The target is Gamma-butyrobetaine hydroxylase-like N-terminal domain-containing protein.

Target sequence, possibly one domain of the protein: MQTPTNINLNKVKTLLTITFDKIDYPLSAEYLRVYSPSAEVVGHGKGQEILQLNKKNVTILRIQPTGNYAVILFFSDNHDSGIYSWSHLHKLALNHDKLWHKYLQRLKDAGHTYPQL

Starting nanobody, numbered sequentially along the chain: QVQLQESGGGLVQAGGSLRLSCAASGSSLSIPNVGWYRQAPGKQRELVAHSTFYGKTEYADSVKGRFTISRDNAKNTVYLQMNSLKPEDTAVYYCNALFFEDITTIKFYWGQGTQVTVSS

All structures and outcomes here are computed by a model, and none is measured in an assay.

The first variant combines H50S in the nanobody's CDR2 with I106S and F108R in CDR3, and it scores below the starting design. Three bulky side chains become smaller or more polar, but the model cannot confidently place either design on the target, so contacts offer no explanation. The starting design remains the parent, the best design so far and the base for the next variant.

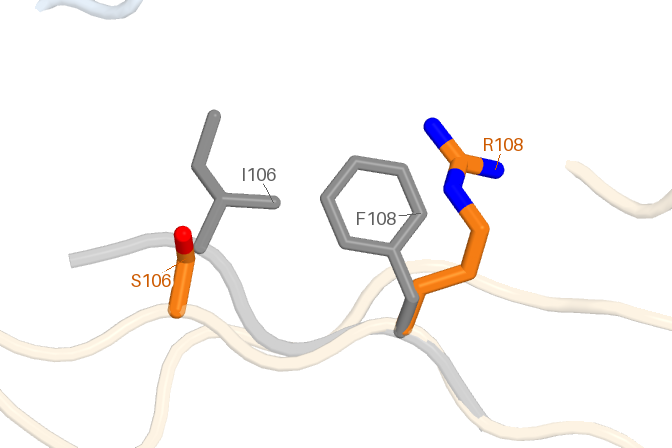
F108R and I106S, with the old binder laid onto the new pose, old side chains in gray and new ones in orange; target residues are blue in these close-ups, though none is near enough to appear here. These views use one predicted model apiece and draw its polar contacts as dashes; only those that persist from model to model count as bonds in the text.

N33I in CDR1, together with F100L and T105G in CDR3, also ranks worse. The variant gives up an amide, an aromatic ring and a hydroxyl, and its position on the target is as uncertain as the parent's.

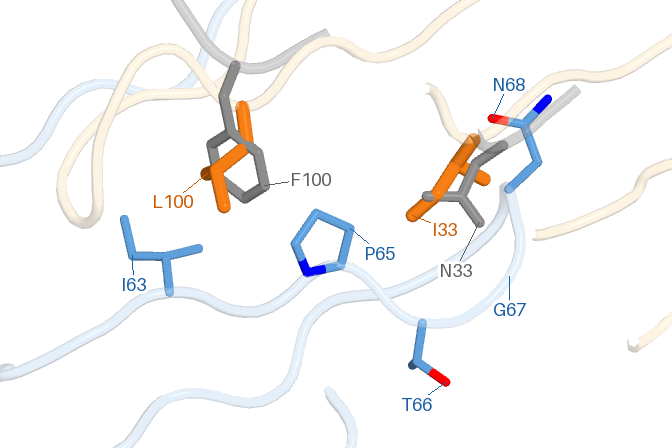
N33I and F100L, with target residues I63, P65, T66, G67 and N68.

With H50N in CDR2 and L98V and K107N in CDR3, the nanobody is less likely to bind, by the model. All three side chains get shorter and no reliable binding geometry emerges, so the loss cannot be traced to any one of them.

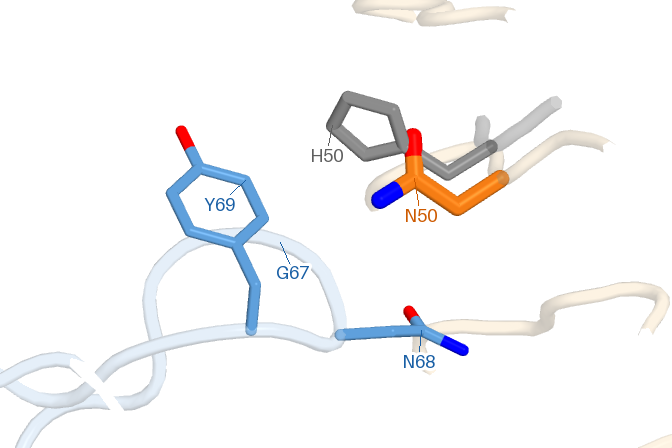
H50N, with target residues G67, N68 and Y69.

I103V, alone in CDR3, is predicted to be tolerated, ranking about level with the parent. Removing one methylene group leaves the placement unresolved, and the starting design stays the parent.

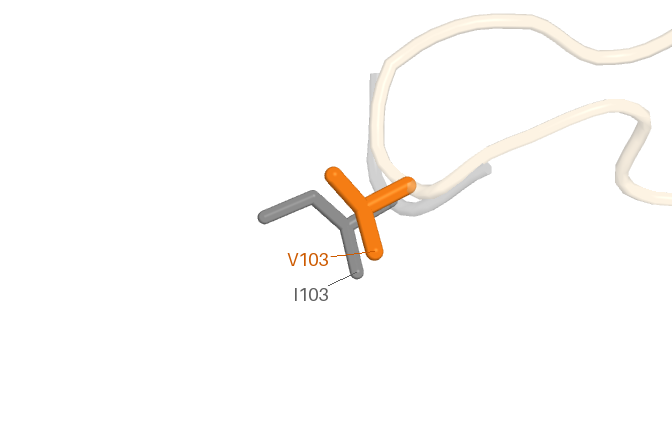
I103V, with no target residue close enough to draw.

F108I in CDR3 scores above the parent, and the model now settles on a pose. The new isoleucine packs against the target's P4, T5, I7 and W86, while its backbone hydrogen-bonds to the backbone of T5. Isoleucine is hydrophobic and branched at the beta carbon, which favors an extended chain, so it plausibly helps CDR3 lie along the target's strand while covering a nonpolar patch. This variant becomes the parent.

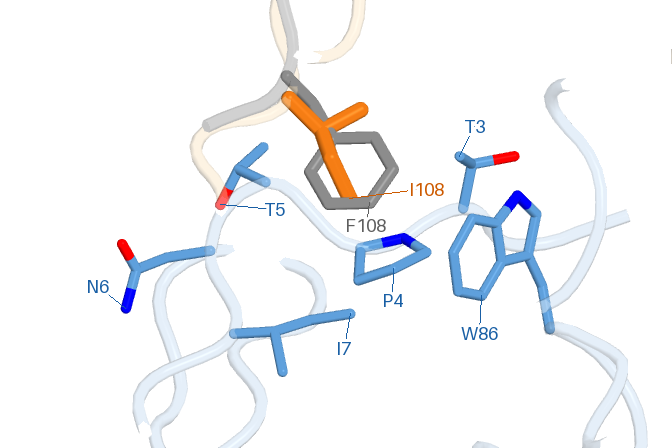
F108I, with target residues T3, P4, T5, N6, I7 and W86.

Y54F in CDR2, with F100L and K107R in CDR3, is inferior by the score, and the pose becomes uncertain again. In the parent, Y54 has no consistent contact, F100 rests on the target's P65, and K107 packs and hydrogen-bonds with the target's N6. Disturbing either CDR3 contact could be responsible, but the effects cannot be separated.

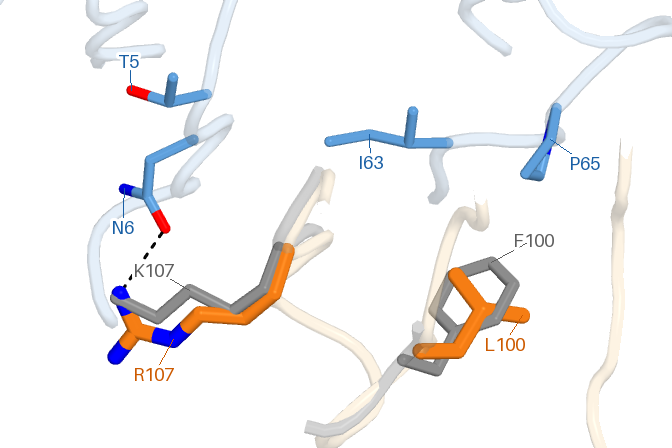
K107R and F100L, with target residues T5, N6, I63 and P65.

I108N is predicted to be severely damaging. Asparagine is close to isoleucine in size, but it puts a polar amide where hydrocarbon met the target's P4, I7 and W86, and the model can no longer place the nanobody. This single substitution suggests that position 108 needs a nonpolar side chain.

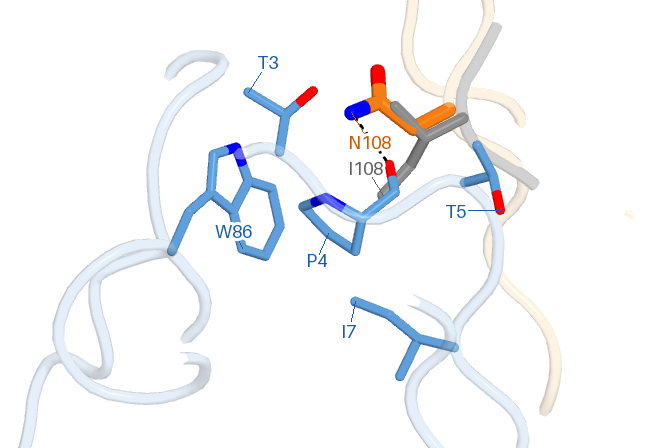
I108N, with target residues T3, P4, T5, I7 and W86.

G35H in CDR1 and N96H in CDR3 together rank far worse, leaving no dependable pose. Both positions face the target's N68 in the parent, where G35 grazes it and N96 hydrogen-bonds to it. Two imidazole rings may crowd the space that N68 occupies.

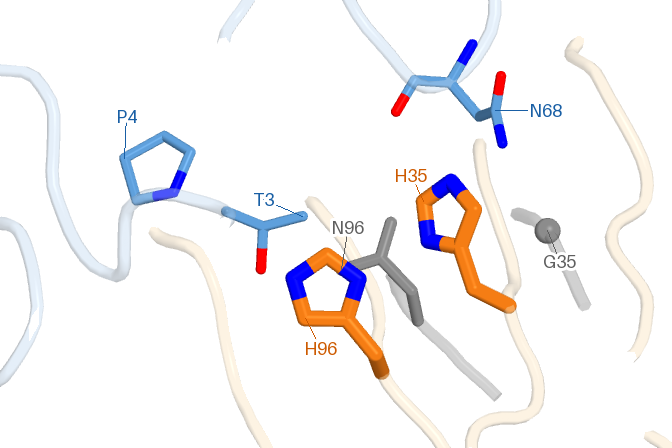
N96H and G35H, with target residues T3, P4 and N68.

I103V, now made in the parent carrying I108, again scores about the same. Neither isoleucine nor valine holds a steady contact with the target here, which fits the lack of change. The parent is kept.

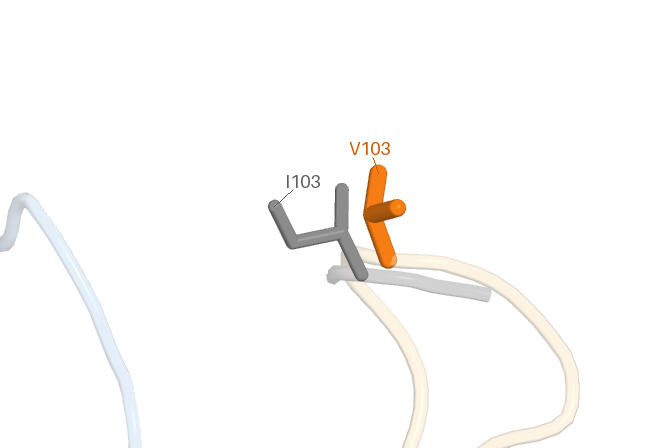
I103V, with no target residue within drawing distance.

Combining F99Y, F100A and I103V in CDR3 is predicted to be advantageous. Y99, like the phenylalanine before it, makes no lasting contact, and A100 still packs on the target's P65 despite losing the ring. V103 now lies against the target's R62 and forms a backbone hydrogen bond with I63, while the nanobody's I108 loses its contact with I7.

Since I103V changes little alone, its neighbors probably matter. A smaller residue at 100 may let the loop settle against this second target strand, though no variant tests that separately. All three substitutions carry forward.

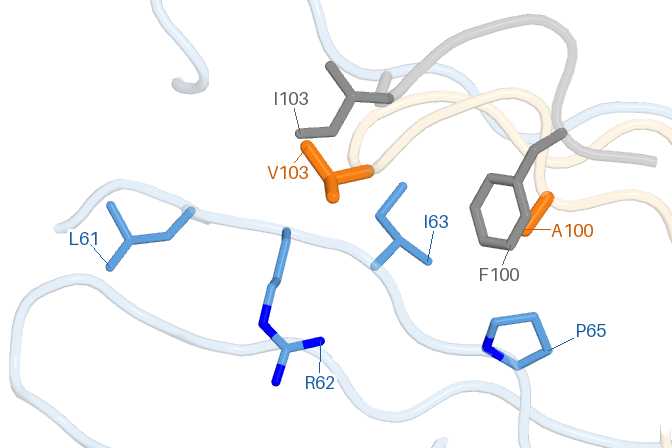
F100A and I103V, with target residues L61, R62, I63 and P65.

G35N in CDR1 makes binding far less likely, by the model. The parent's glycine only brushes the target's N68, yet with asparagine in its place the pose is no longer reliable. As with the earlier histidine, the likely problem is room: glycine's lack of a side chain may be what lets N68 approach.

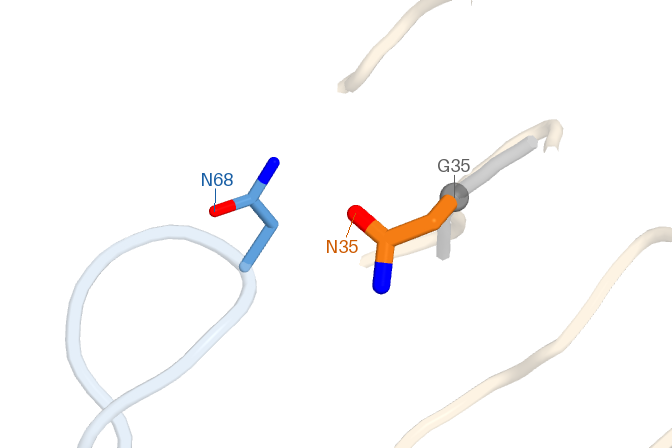
G35N, with target residue N68.

The CDR1 pair N33G and V34S scores far below the parent and cannot be placed with confidence. The parent's N33 packs on the target's G67 and hydrogen-bonds to its backbone, while V34 lightly touches N68. Glycine removes the bonding amide, and serine may weaken the hydrophobic support beneath CDR1, so either could contribute.

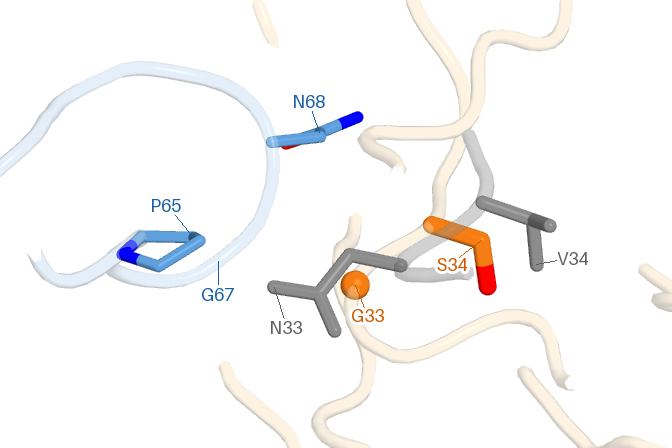
N33G and V34S, with target residues P65, G67 and N68.

T52V in CDR2 with I108V in CDR3 is far inferior by the score, and the pose again dissolves. In the parent, T52 just reaches the target's G67, and I108 covers P4, T5 and W86. Valine keeps the branching at 108 but may be too short for that patch, although the hydroxyl lost at 52 could also matter.

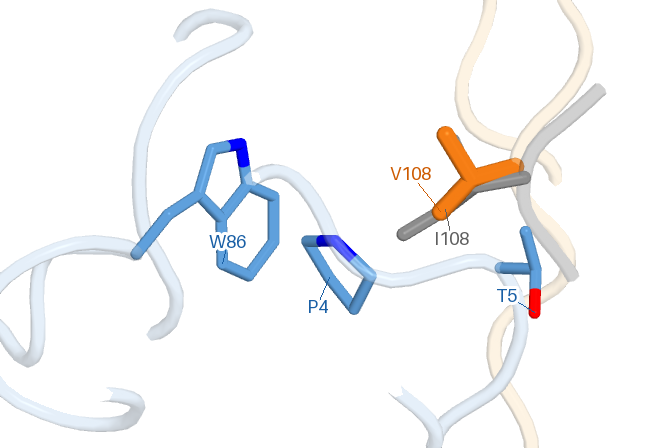
I108V, with target residues P4, T5 and W86.

F53R in CDR2 ranks better and joins the parent. Neither side chain makes a persistent contact with the target, so the interface does not explain the gain.

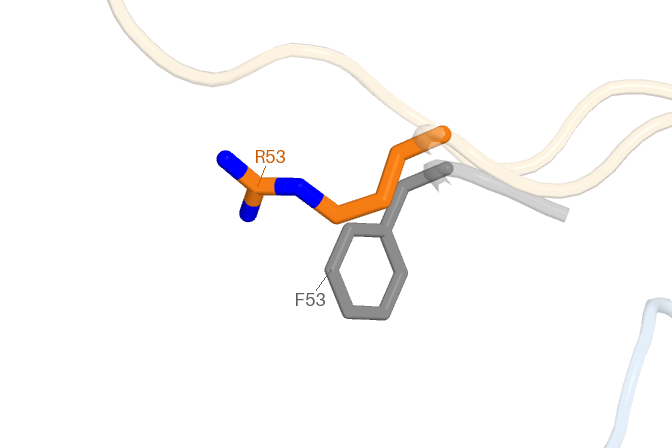
F53R, with no target residue near enough to show.

I31K and P32A in CDR1 are together superior by the score, and both are kept. These positions also lack stable contacts before and after. Removing proline's constraint might help the neighboring N33 sit against the target, but that is conjecture.

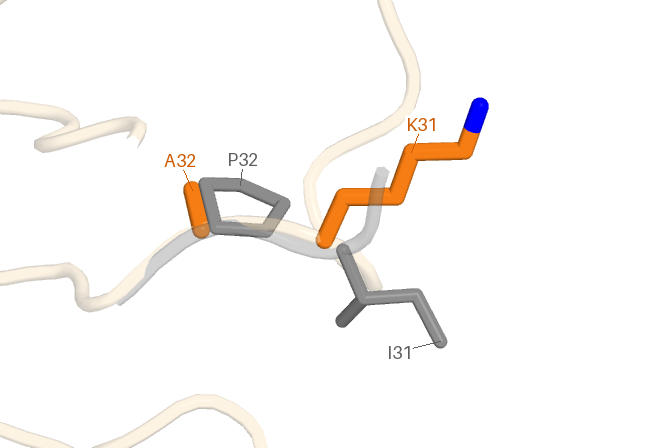
I31K and P32A, with no target residue in range.

A100L, V103I and I108F, all in CDR3, score below the parent. The pose survives: L100 still packs on the target's P65, and I103 keeps the contacts with R62 and I63. F108 retains the backbone bond to T5 and spreads further than isoleucine, adding the target's T3, N6 and I7.

Elsewhere, however, the nanobody's L47 loses its packing on the target's Y69, L98 loses W86, and W110 loses its hydrogen bond to the backbone of P4. The added bulk may push other parts of the interface apart, so more contact at one position need not mean a better design. The parent is unchanged.

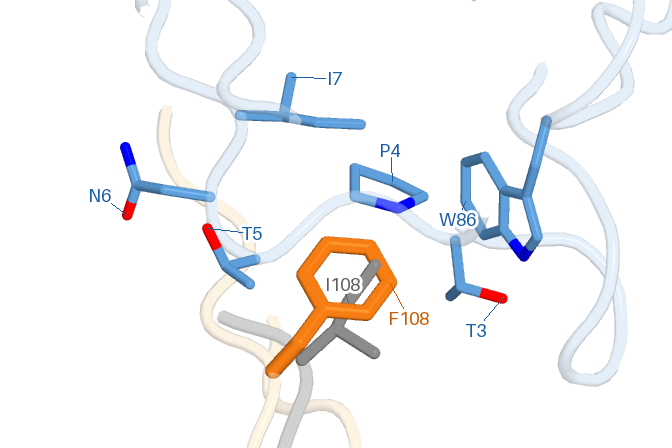
I108F, with target residues T3, P4, T5, N6, I7 and W86.

I106H and I108H in CDR3 are predicted to be heavily damaging, with no trustworthy pose remaining. The parent's I106 hydrogen-bonds backbone to backbone with the target's I7 and packs on I63 and P65, while I108 covers P4, T5 and W86. Polar rings probably suit these largely nonpolar surfaces poorly, consistent with the result for I108N.

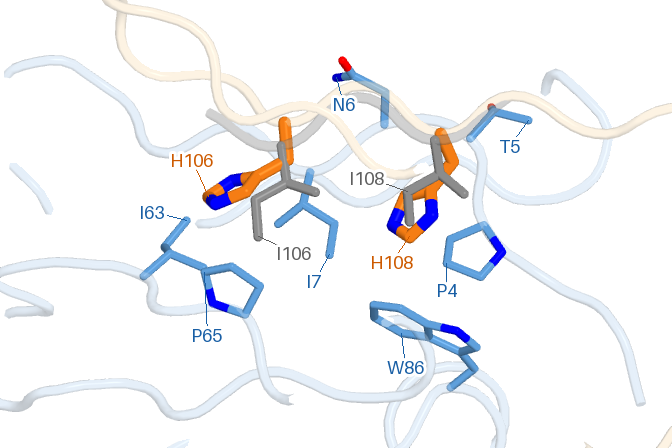
I106H and I108H, with the variant laid onto the earlier design's pose beside target residues P4, T5, N6, I7, I63, P65 and W86.

With N96D, T105I and I106V in CDR3, the nanobody is more likely to bind, by the model, and all three carry forward. D96 keeps the hydrogen bond to the target's N68 and now packs against it too; a carboxylate is a good acceptor for an asparagine amide. I105 trades threonine's hydrogen bond to the target's N8 for glancing contacts with N6, I7, N8 and I63. V106 preserves the backbone bond to I7 and packs on I7 and I63 instead of I63 and P65. The gain belongs to the set, since none of the three is tested alone.

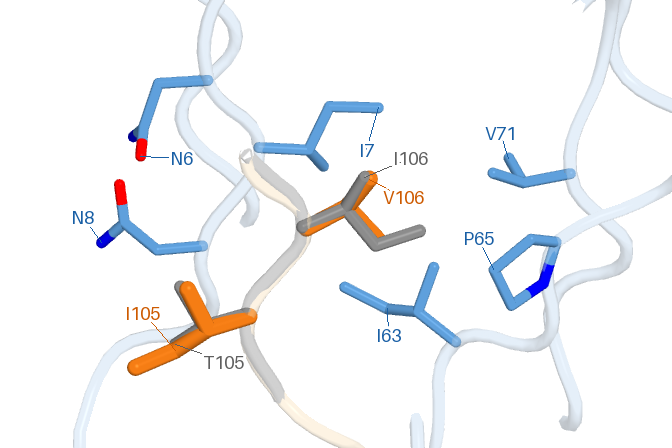
I106V and T105I, with target residues N6, I7, N8, I63, P65 and V71.

That variant is the best overall, ranking far above the start with a confidently predicted interface. It carries I31K, P32A, F53R, N96D, F99Y, F100A, I103V, T105I, I106V and F108I.

Final sequence: QVQLQESGGGLVQAGGSLRLSCAASGSSLSKANVGWYRQAPGKQRELVAHSTRYGKTEYADSVKGRFTISRDNAKNTVYLQMNSLKPEDTAVYYCDALYAEDVTIVKIYWGQGTQVTVSS

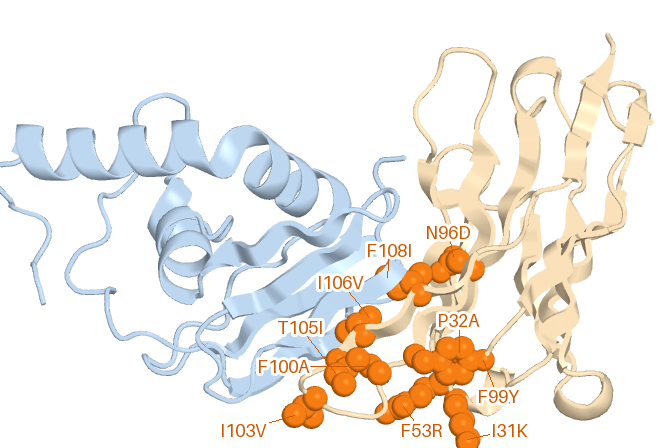
The whole final complex, with the target in pale blue, the binder in pale orange and side chains that differ from the start as orange spheres.

For this target, the predictions favor a CDR3 that pairs with the N-terminal strand. The nanobody's T104, V106 and I108 make backbone hydrogen bonds to the target's L9, I7 and T5, and V103 makes another to I63. The preferred side chains are compact and hydrophobic at 103, 106 and 108, with the clearest evidence for isoleucine at 108. Alongside them, the nanobody's K107 hydrogen-bonds to the target's N6, a small A100 suffices against P65, and L98 packs on P65, N68 and W86.

The other anchor is the target's G67, N68 and Y69. Here the model favors hydrogen-bonding side chains at nanobody positions 33 and 96, asparagine and aspartate in the best design, with glycine at 35 to leave room. H50 packs across all three target residues. From the framework, L47 meets Y69, while Y37 and W110 both pack on T3 and hydrogen-bond to the backbones of N68 and P4, respectively.

The predictions argue most directly against a polar residue at 108 and against adding a side chain at 35. With less certainty, because the substitutions come in groups, they also disfavor a polar residue at 106, removing the amide at 33, and extra CDR3 bulk that gains local contacts at the expense of the rest of the interface.